How does a small protein grip a surface that mixes exposed backbone, charged side chains and greasy patches? Backbone needs well-aimed hydrogen bonds, charges need partners, and hydrocarbon needs a matching shape. Our target, an N-acetyltransferase from Naasia, presents all of these to a nanobody. The structures and changes in binding we discuss are computed predictions, with no laboratory measurement behind them.

The target: MTDTTAHDTTAHDSTSNAAAGVPADSTVRFDADTNRYIIELGGAYAGFSQVVLRNDQVVFIHTVIDEKFEGHGLGSRLIKAALEDVRDKGKRIVAVCPFVTAYLTKHPEWASLRDRPTSELLSSLVG

The starting nanobody: DVQLQASGGGSVQAGGSLRLSCVASQNIRQFIKVGWYRQVPGSQRERVALILEDLTVYAGSVEGRFTISRDNAKNSIYLQMNNLKPEDSAVYYCRAERLRDYWGQGTQVTVSS

Modelled complex:
């Protein structure tokens, strides 16, 4: 019975700050200057979700994870954190971009906050 | 910074076809809207076609004749122009929007009757 208790103290206490669904080295923030939720991994800009603020709604219109950061689950982490922020602000969710639409389909706990896009809204987005 | 290079213009007779191309220096997946505009001297630049996600909009004068598309793998935006008319003669500019607008330098389309 090998017990290699070279105790891995080097990593674990620092990673105890990880929230469920967001790894310790990823962070999500809202940038009010650009109306984007931004996800960073290891301090590097990894992607964003663009929104339009309308009445009591946050309208998600475009979501991108940079190609070099794909495969790490960052898109779902970005959207989860963004929706939590929308809820914390007392706002409603409108999904125009397909990534957020798919996320909401798989996560029905958000249904009570979801509004469907109207044709008026869609027309205003293309302008 | 983002650079857009438009090409594919030229001279054709009425009823002819042209395909315009616009190549971006960066991944066009990052752009919220991409489109084509056109301008004749002395007039305002008018929107010809625009893509936002699954939404596509055409100017009424070109609907049914023109088709906009994007190819994210080639960082390219296209405008297929069929059944061209002399009133389609203009300089065509591609446009991509991220945080600000980026414009190509334009490509001339001349349709003779």
């Amino acid at each position: 019975m090998t017990d290699t208790t070279a105790h891995d103290t080097t990593a674990h206490d620092s990673t105890s700050n990880a929230a469920a669904g967001v790894p310790a080295d990823s962070t999500v923030r809202f940038d009010a200057d650009t109306n984007r939720y931004i996800i960073e991994l290891g301090g590097a800009y990894a992607g964003f979700s663009q929104v339009v603020l309308r009445n009591d709604q946050v309208v998600f219109i475009h979501t991108v994870i940079d190609e070099k950061f794909e495969g790490h689950g960052l898109g779902s982490r970005l959207i989860k954190a963004a929706l939590e922020d929308v809820r914390d602000k007392g706002k409603r969710i409108v999904a125009v971009c397909p990534f957020v639409t798919a996320y909401l389909t798989k996560h029905p706990e958000w249904a009570s906050l979801r509004d469907r896009p109207t044709s008026e809204l869609l027309s205003s987005l293309v302008g | 910074d983002v650079q857009l290079q438009a090409s594919g213009g030229g001279s054709v007779q009425a009823g002819g076809s042209l395909r315009l191309s616009c190549v971006a220096s960066q991944n066009i997946r990052q752009f919220i809207k991409v489109g084509w505009y056109r301008q004749v001297p002395g007039s305002q630049r008018e929107r010809v076609a625009l893509i936002l996600e699954d939404l596509t909009v055409y100017a009424g004068s070109v609907e049914g004749r023109f088709t906009i598309s994007r190819d994210n793998a080639k960082n390219s935006i296209y405008l297929q122009m069929n059944n061209l008319k002399p009133e389609d003669s203009a300089v065509y500019y591609c446009r991509a929007e991220r945080l600000r607008d980026y414009w190509g330098q334009g490509t001339q389309v001349t349709v003779s009757s």

We number each chain sequentially, without an antibody numbering scheme. At the start, the binder's CDR1 lies against the target's Q50, H62, I65, E67 and E70. CDR2 covers the target's P98 and its helical L122, L125 and V126, while CDR3 reaches its T34 and R36. Each step edits the best binder so far, which we call the baseline.

We begin in CDR2 with D54N and L55I. The binder's D54 grazes the target's P98, and L55 rests on the target's L122 and V126. Relative to the baseline, the pair is predicted to bind better, and we keep both edits. N54 has no lasting contact, and I55 only skims the target's V96, L122 and V126. Shedding a charge near a hydrophobic surface may help, but the contacts do not explain the gain.

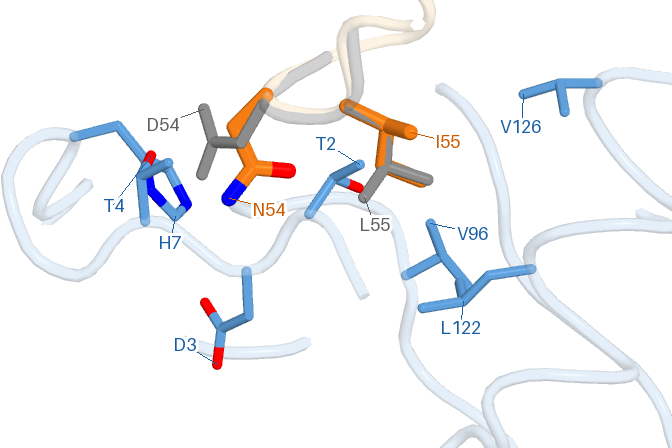
D54N and L55I near the target's V96, L122 and V126, with old side chains gray, new ones orange and target residues blue. Here and below, any dashes link polar atoms that lie close in one sampled model; a bond that most other predictions lack is treated as absent in the text.

Next come R29P in CDR1 and L99V in CDR3. R29 hydrogen-bonds through its backbone to the target's H62, bonds to the backbone of I65, and forms salt bridges with E67 and E70. L99 lies against the target's T34 and R36. For this variant, predicted binding is far worse, and no reliable pose emerges. Proline lacks both the charge and the backbone NH, and valine has less reach, so either could be responsible.

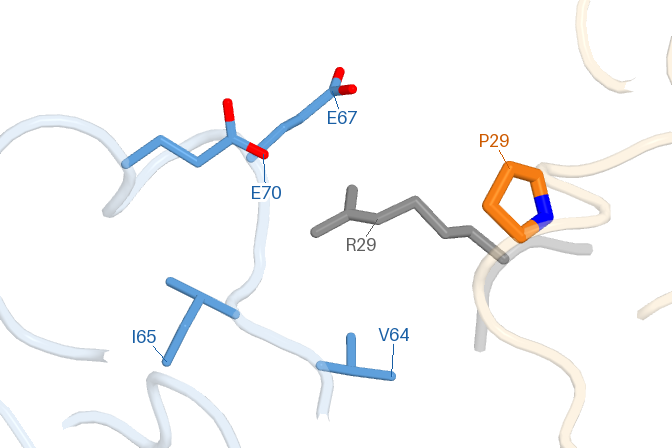
R29P beside the target's V64, I65, E67 and E70.

Now take R29K with L52G, changing that same arginine and a CDR2 leucine that covers the target's L125 and V126. In the computation, this binder falls far short of the baseline and finds no convincing placement. Lysine keeps the charge but not arginine's broad array of hydrogen-bond donors, while glycine removes a hydrophobic side chain. We cannot separate those costs.

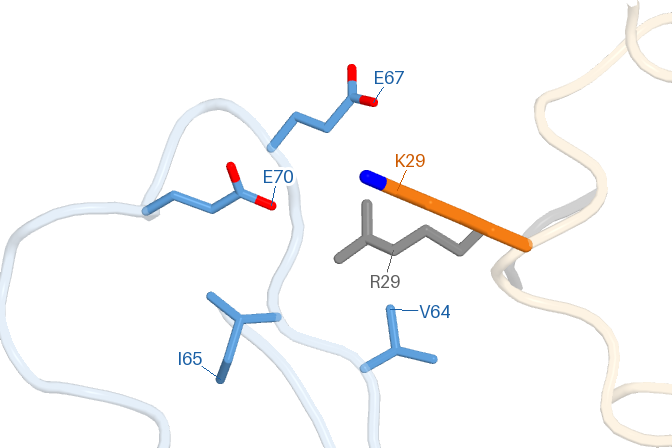
R29K, laid onto the earlier pose, near the target's V64, I65, E67 and E70.

The following step pairs K33I with N54L. In CDR1, K33 donates a hydrogen bond to the backbone of the target's L125, while N54 has no regular partner. With these edits in place, the binder is expected to hold much more loosely, and its position becomes uncertain. Both edits replace polar groups with hydrocarbon, and the lost lysine bond is one suspect.

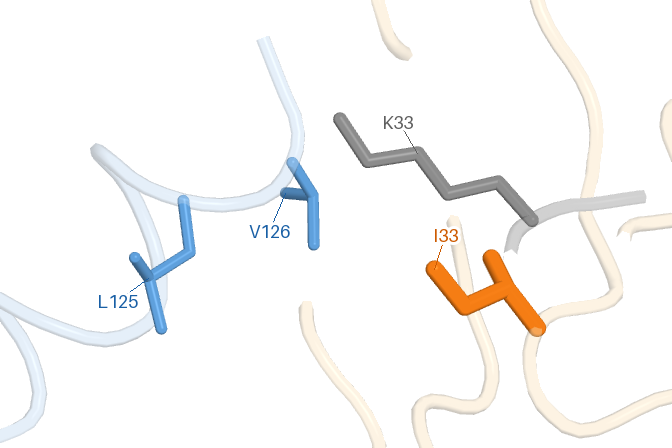
K33I next to the target's L125 and V126.

What about K33I alone, at that same contact with the target's L125? It probably impairs binding severely, again leaving no trustworthy pose. So this edit is sufficient without N54L. Carbonyls near the end of a helix often welcome a positive donor, and isoleucine presumably leaves this one unsatisfied.

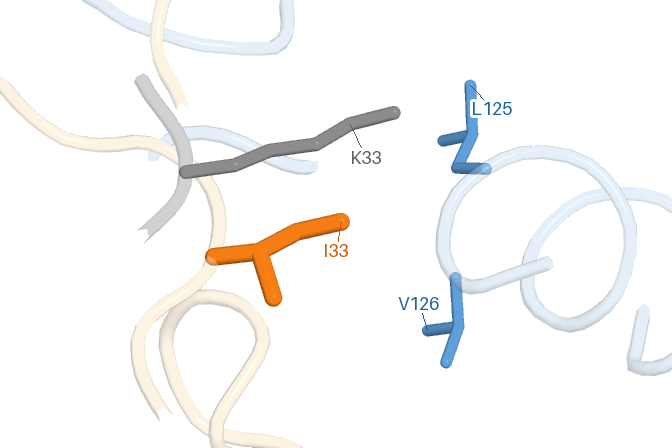
The single K33I edit, with the target's L125 and V126.

We turn to I32L in CDR1, where isoleucine sits against the target's Q50, I61 and H62. Against the baseline, predicted binding is much weaker. Leucine keeps I61 and H62 but loses Q50, and the binder's F31 loses its backbone bond to H62. New bonds from the binder's K33 and R47 to the backbone of the target's V126 and G127 do not compensate. Moving the branch point away from the backbone may disturb how the loop sits on the target's strand.

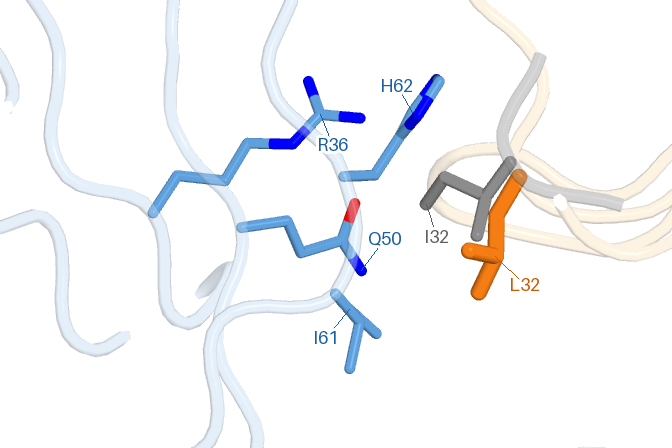
I32L among the target's R36, Q50, I61 and H62.

Staying in CDR1, consider Q30F and V34L. Q30 brushes the target's F48, H62, V64 and D66, while V34 makes no sustained contact. The modelled interface binds better, and both edits join the baseline. F30 settles on the target's V64 and D66, and the binder's I32 trades the target's I61 for F48. L34 still has no steady partner. A broad ring covering exposed valine is a plausible explanation, though the binder's L34 could contribute indirectly.

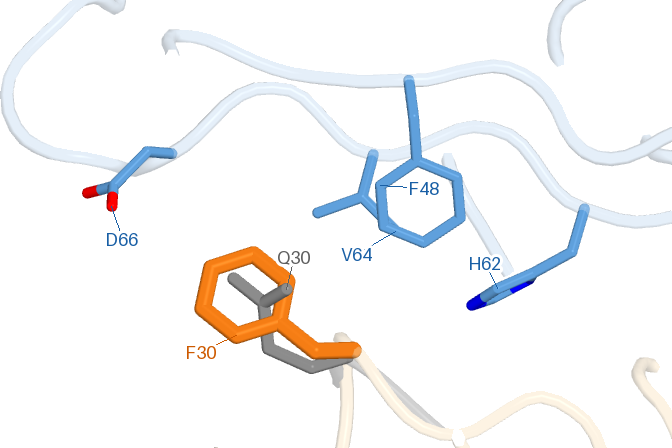
Q30F facing the target's F48, H62, V64 and D66.

Then we have F30V with K33V, replacing the ring on the target's V64 and D66 and the lysine bonded to its L125. The prediction puts this binder far below the baseline, with no dependable pose. Valine, like isoleucine, cannot supply the lysine's bond. That may be explanation enough, so we learn little about F30V itself.

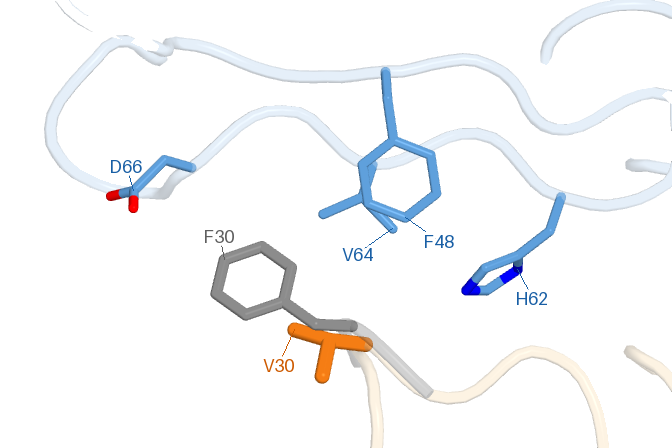
F30V near the target's F48, H62, V64 and D66.

Back in CDR2, we try E53S. The glutamate hydrogen-bonds to the target's H62 and lies along H62, C97 and P98. With serine there, the binder is predicted to hold about as before, so the baseline stands. S53 only lightly meets the target's I61, V96, C97 and P98, but the binder's I32 regains I61 and its N54 reaches P98. Those adjustments may offset the loss, or the glutamate's bond may be worth little.

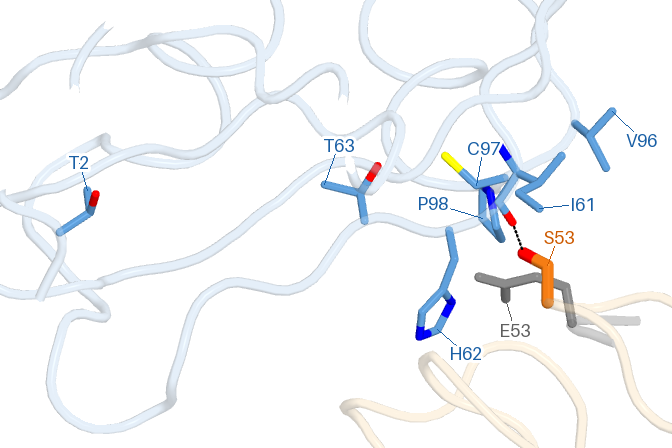
E53S with the target's I61, H62, V96, C97 and P98.

Our next edits are F31Q and I32N. F31 bonds through its backbone to the target's H62, and I32 nestles against the target's F48, Q50 and H62. Together they probably do great harm to binding, and the binder cannot be placed with confidence. Putting amides in place of hydrophobic neighbours could cost packing, loop shape or both.

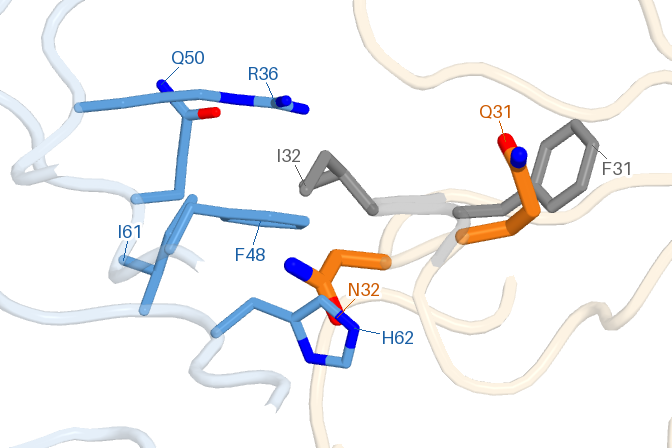
F31Q and I32N, laid onto the earlier pose, near the target's F48, Q50, I61 and H62.

Now R29K comes with E53I. The arginine engages the target's H62, I65, E67 and E70, and the glutamate its H62, C97 and P98. Compared with the baseline, computed binding is much poorer, with no settled pose. Since serine is tolerated at the binder's position 53, suspicion falls on losing R29, although a bulky isoleucine could cause trouble of its own.

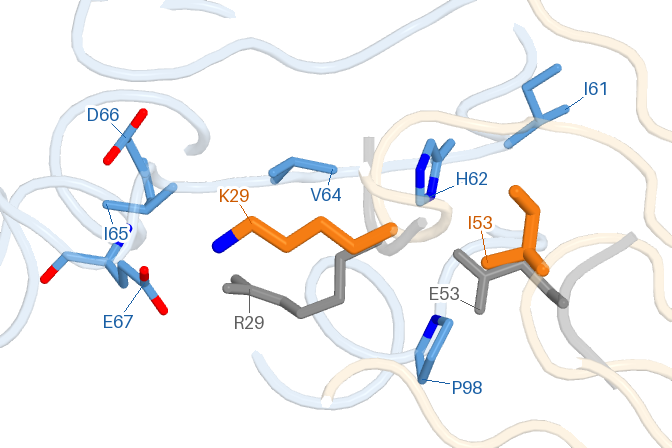
R29K and E53I near the target's H62, I65, E67 and P98.

Over in CDR3, we make R98L and L99F. The binder's R98 just brushes the target's R36, and L99 leans on the target's T34 and R36. This interface is predicted to bind worse. L98 gains a backbone bond to R36 and packs against the target's F48, but the binder's I32 loses F48, and F99 keeps R36 without T34. The new contacts may come at the expense of a better existing fit.

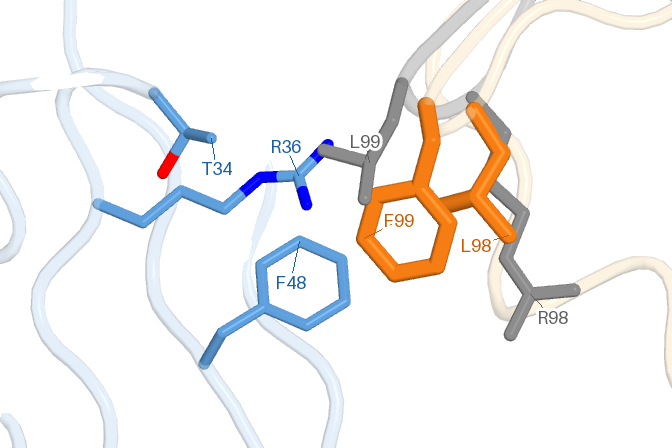
R98L and L99F beside the target's T34, R36 and F48.

Consider R98G alone, at that glancing contact with the target's R36. This binder is predicted to outperform the baseline, and we carry it forward. Glycine also hardly touches R36, so no new contact explains the gain. Removing a positive charge near another arginine may help, as may a freer backbone. R98L removes the charge too, but its pairing with L99F could mask any benefit.

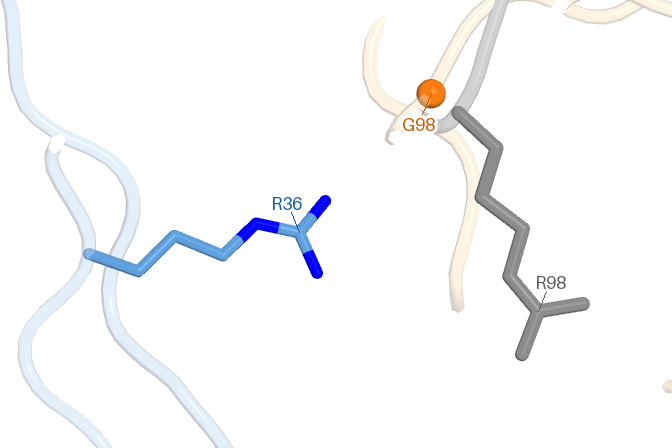
R98G near the target's R36.

We return to CDR1 for F31N, where the old residue's contact is its backbone bond to the target's H62. With asparagine in place, the binder is expected to hold far more weakly. The bond survives, although the binder's I32 slips off the target's F48. That seems a small change for so large a loss, so perhaps the ring supports the loop's shape.

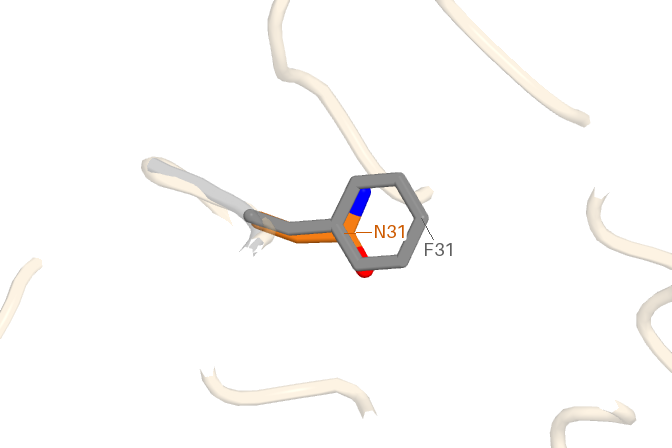
F31N, with no target residue close enough to be drawn.

Next we combine I32V with T56I. I32 contacts the target's F48, Q50, I61 and H62, while T56 in CDR2 has no persistent contact. The pair probably makes little difference to binding, and we keep neither. V32 retains all but F48, I56 stays unengaged, and the binder's L52 picks up the target's L125. Valine branches at the beta carbon, like isoleucine and unlike leucine or asparagine, which may be why it fits.

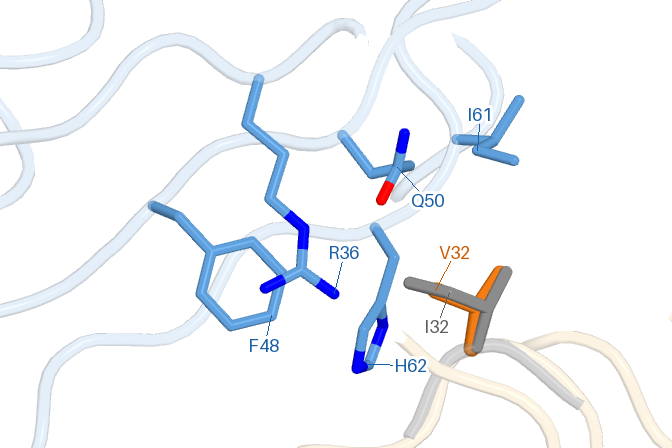
I32V among the target's F48, Q50, I61 and H62.

Now take F30M and G98S. The binder's F30 currently covers the target's F48, V64 and D66, and G98 skims the target's R36. Predicted binding is about level with the baseline, which stays unchanged. M30 keeps only V64, S98 hydrogen-bonds to R36, and the binder's L52 again reaches the target's L125. The gains and losses may cancel, or each may be minor.

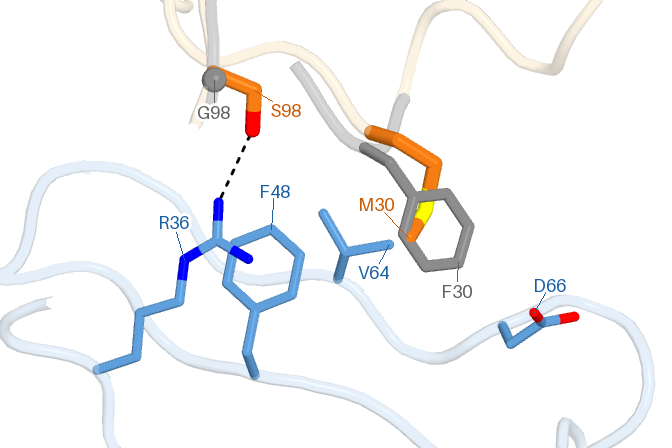
F30M and G98S with the target's R36, F48, V64 and D66.

The best design overall therefore carries Q30F, V34L, D54N, L55I and R98G. It is predicted to bind far better than the start, with a confidently modelled interface.

Its sequence: DVQLQASGGGSVQAGGSLRLSCVASQNIRFFIKLGWYRQVPGSQRERVALILENITVYAGSVEGRFTISRDNAKNSIYLQMNNLKPEDSAVYYCRAEGLRDYWGQGTQVTVSS

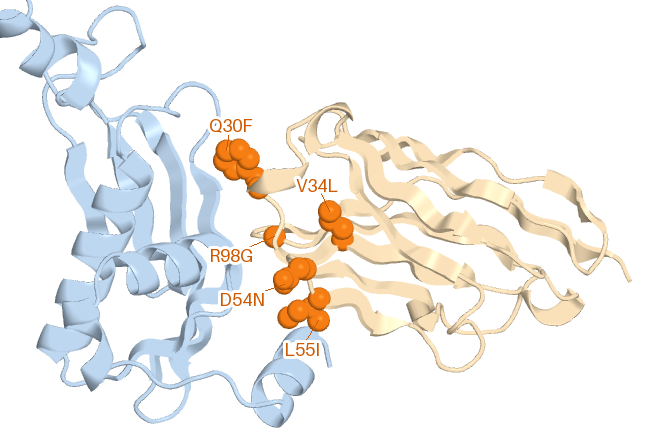
The final complex, with the target pale blue, the binder pale orange and the changed side chains as orange spheres.

So what does this target want? The predictions favor a binder whose CDR1 lies along the target's H62 strand. They favor arginine at 29, facing the target's I65 backbone and nearby glutamates, though it is never changed alone. They favor a sizeable hydrophobe at 30 over the target's V64, phenylalanine at 31, a beta-branched hydrophobe at 32, and lysine at 33 for the target's L125 backbone.

Around the target's V126, the best model keeps the binder's hydrophobic L50, L52, I55 and V57, with framework R47 bonding to backbone. In CDR3, the predictions favor a small, uncharged residue at 98 and retaining leucine at 99, while CDR2's position 53 accepts glutamate or serine. They argue against hydrocarbon at the binder's position 33, leucine at 32 and amides at 31, and against assuming that a new contact means a better binder.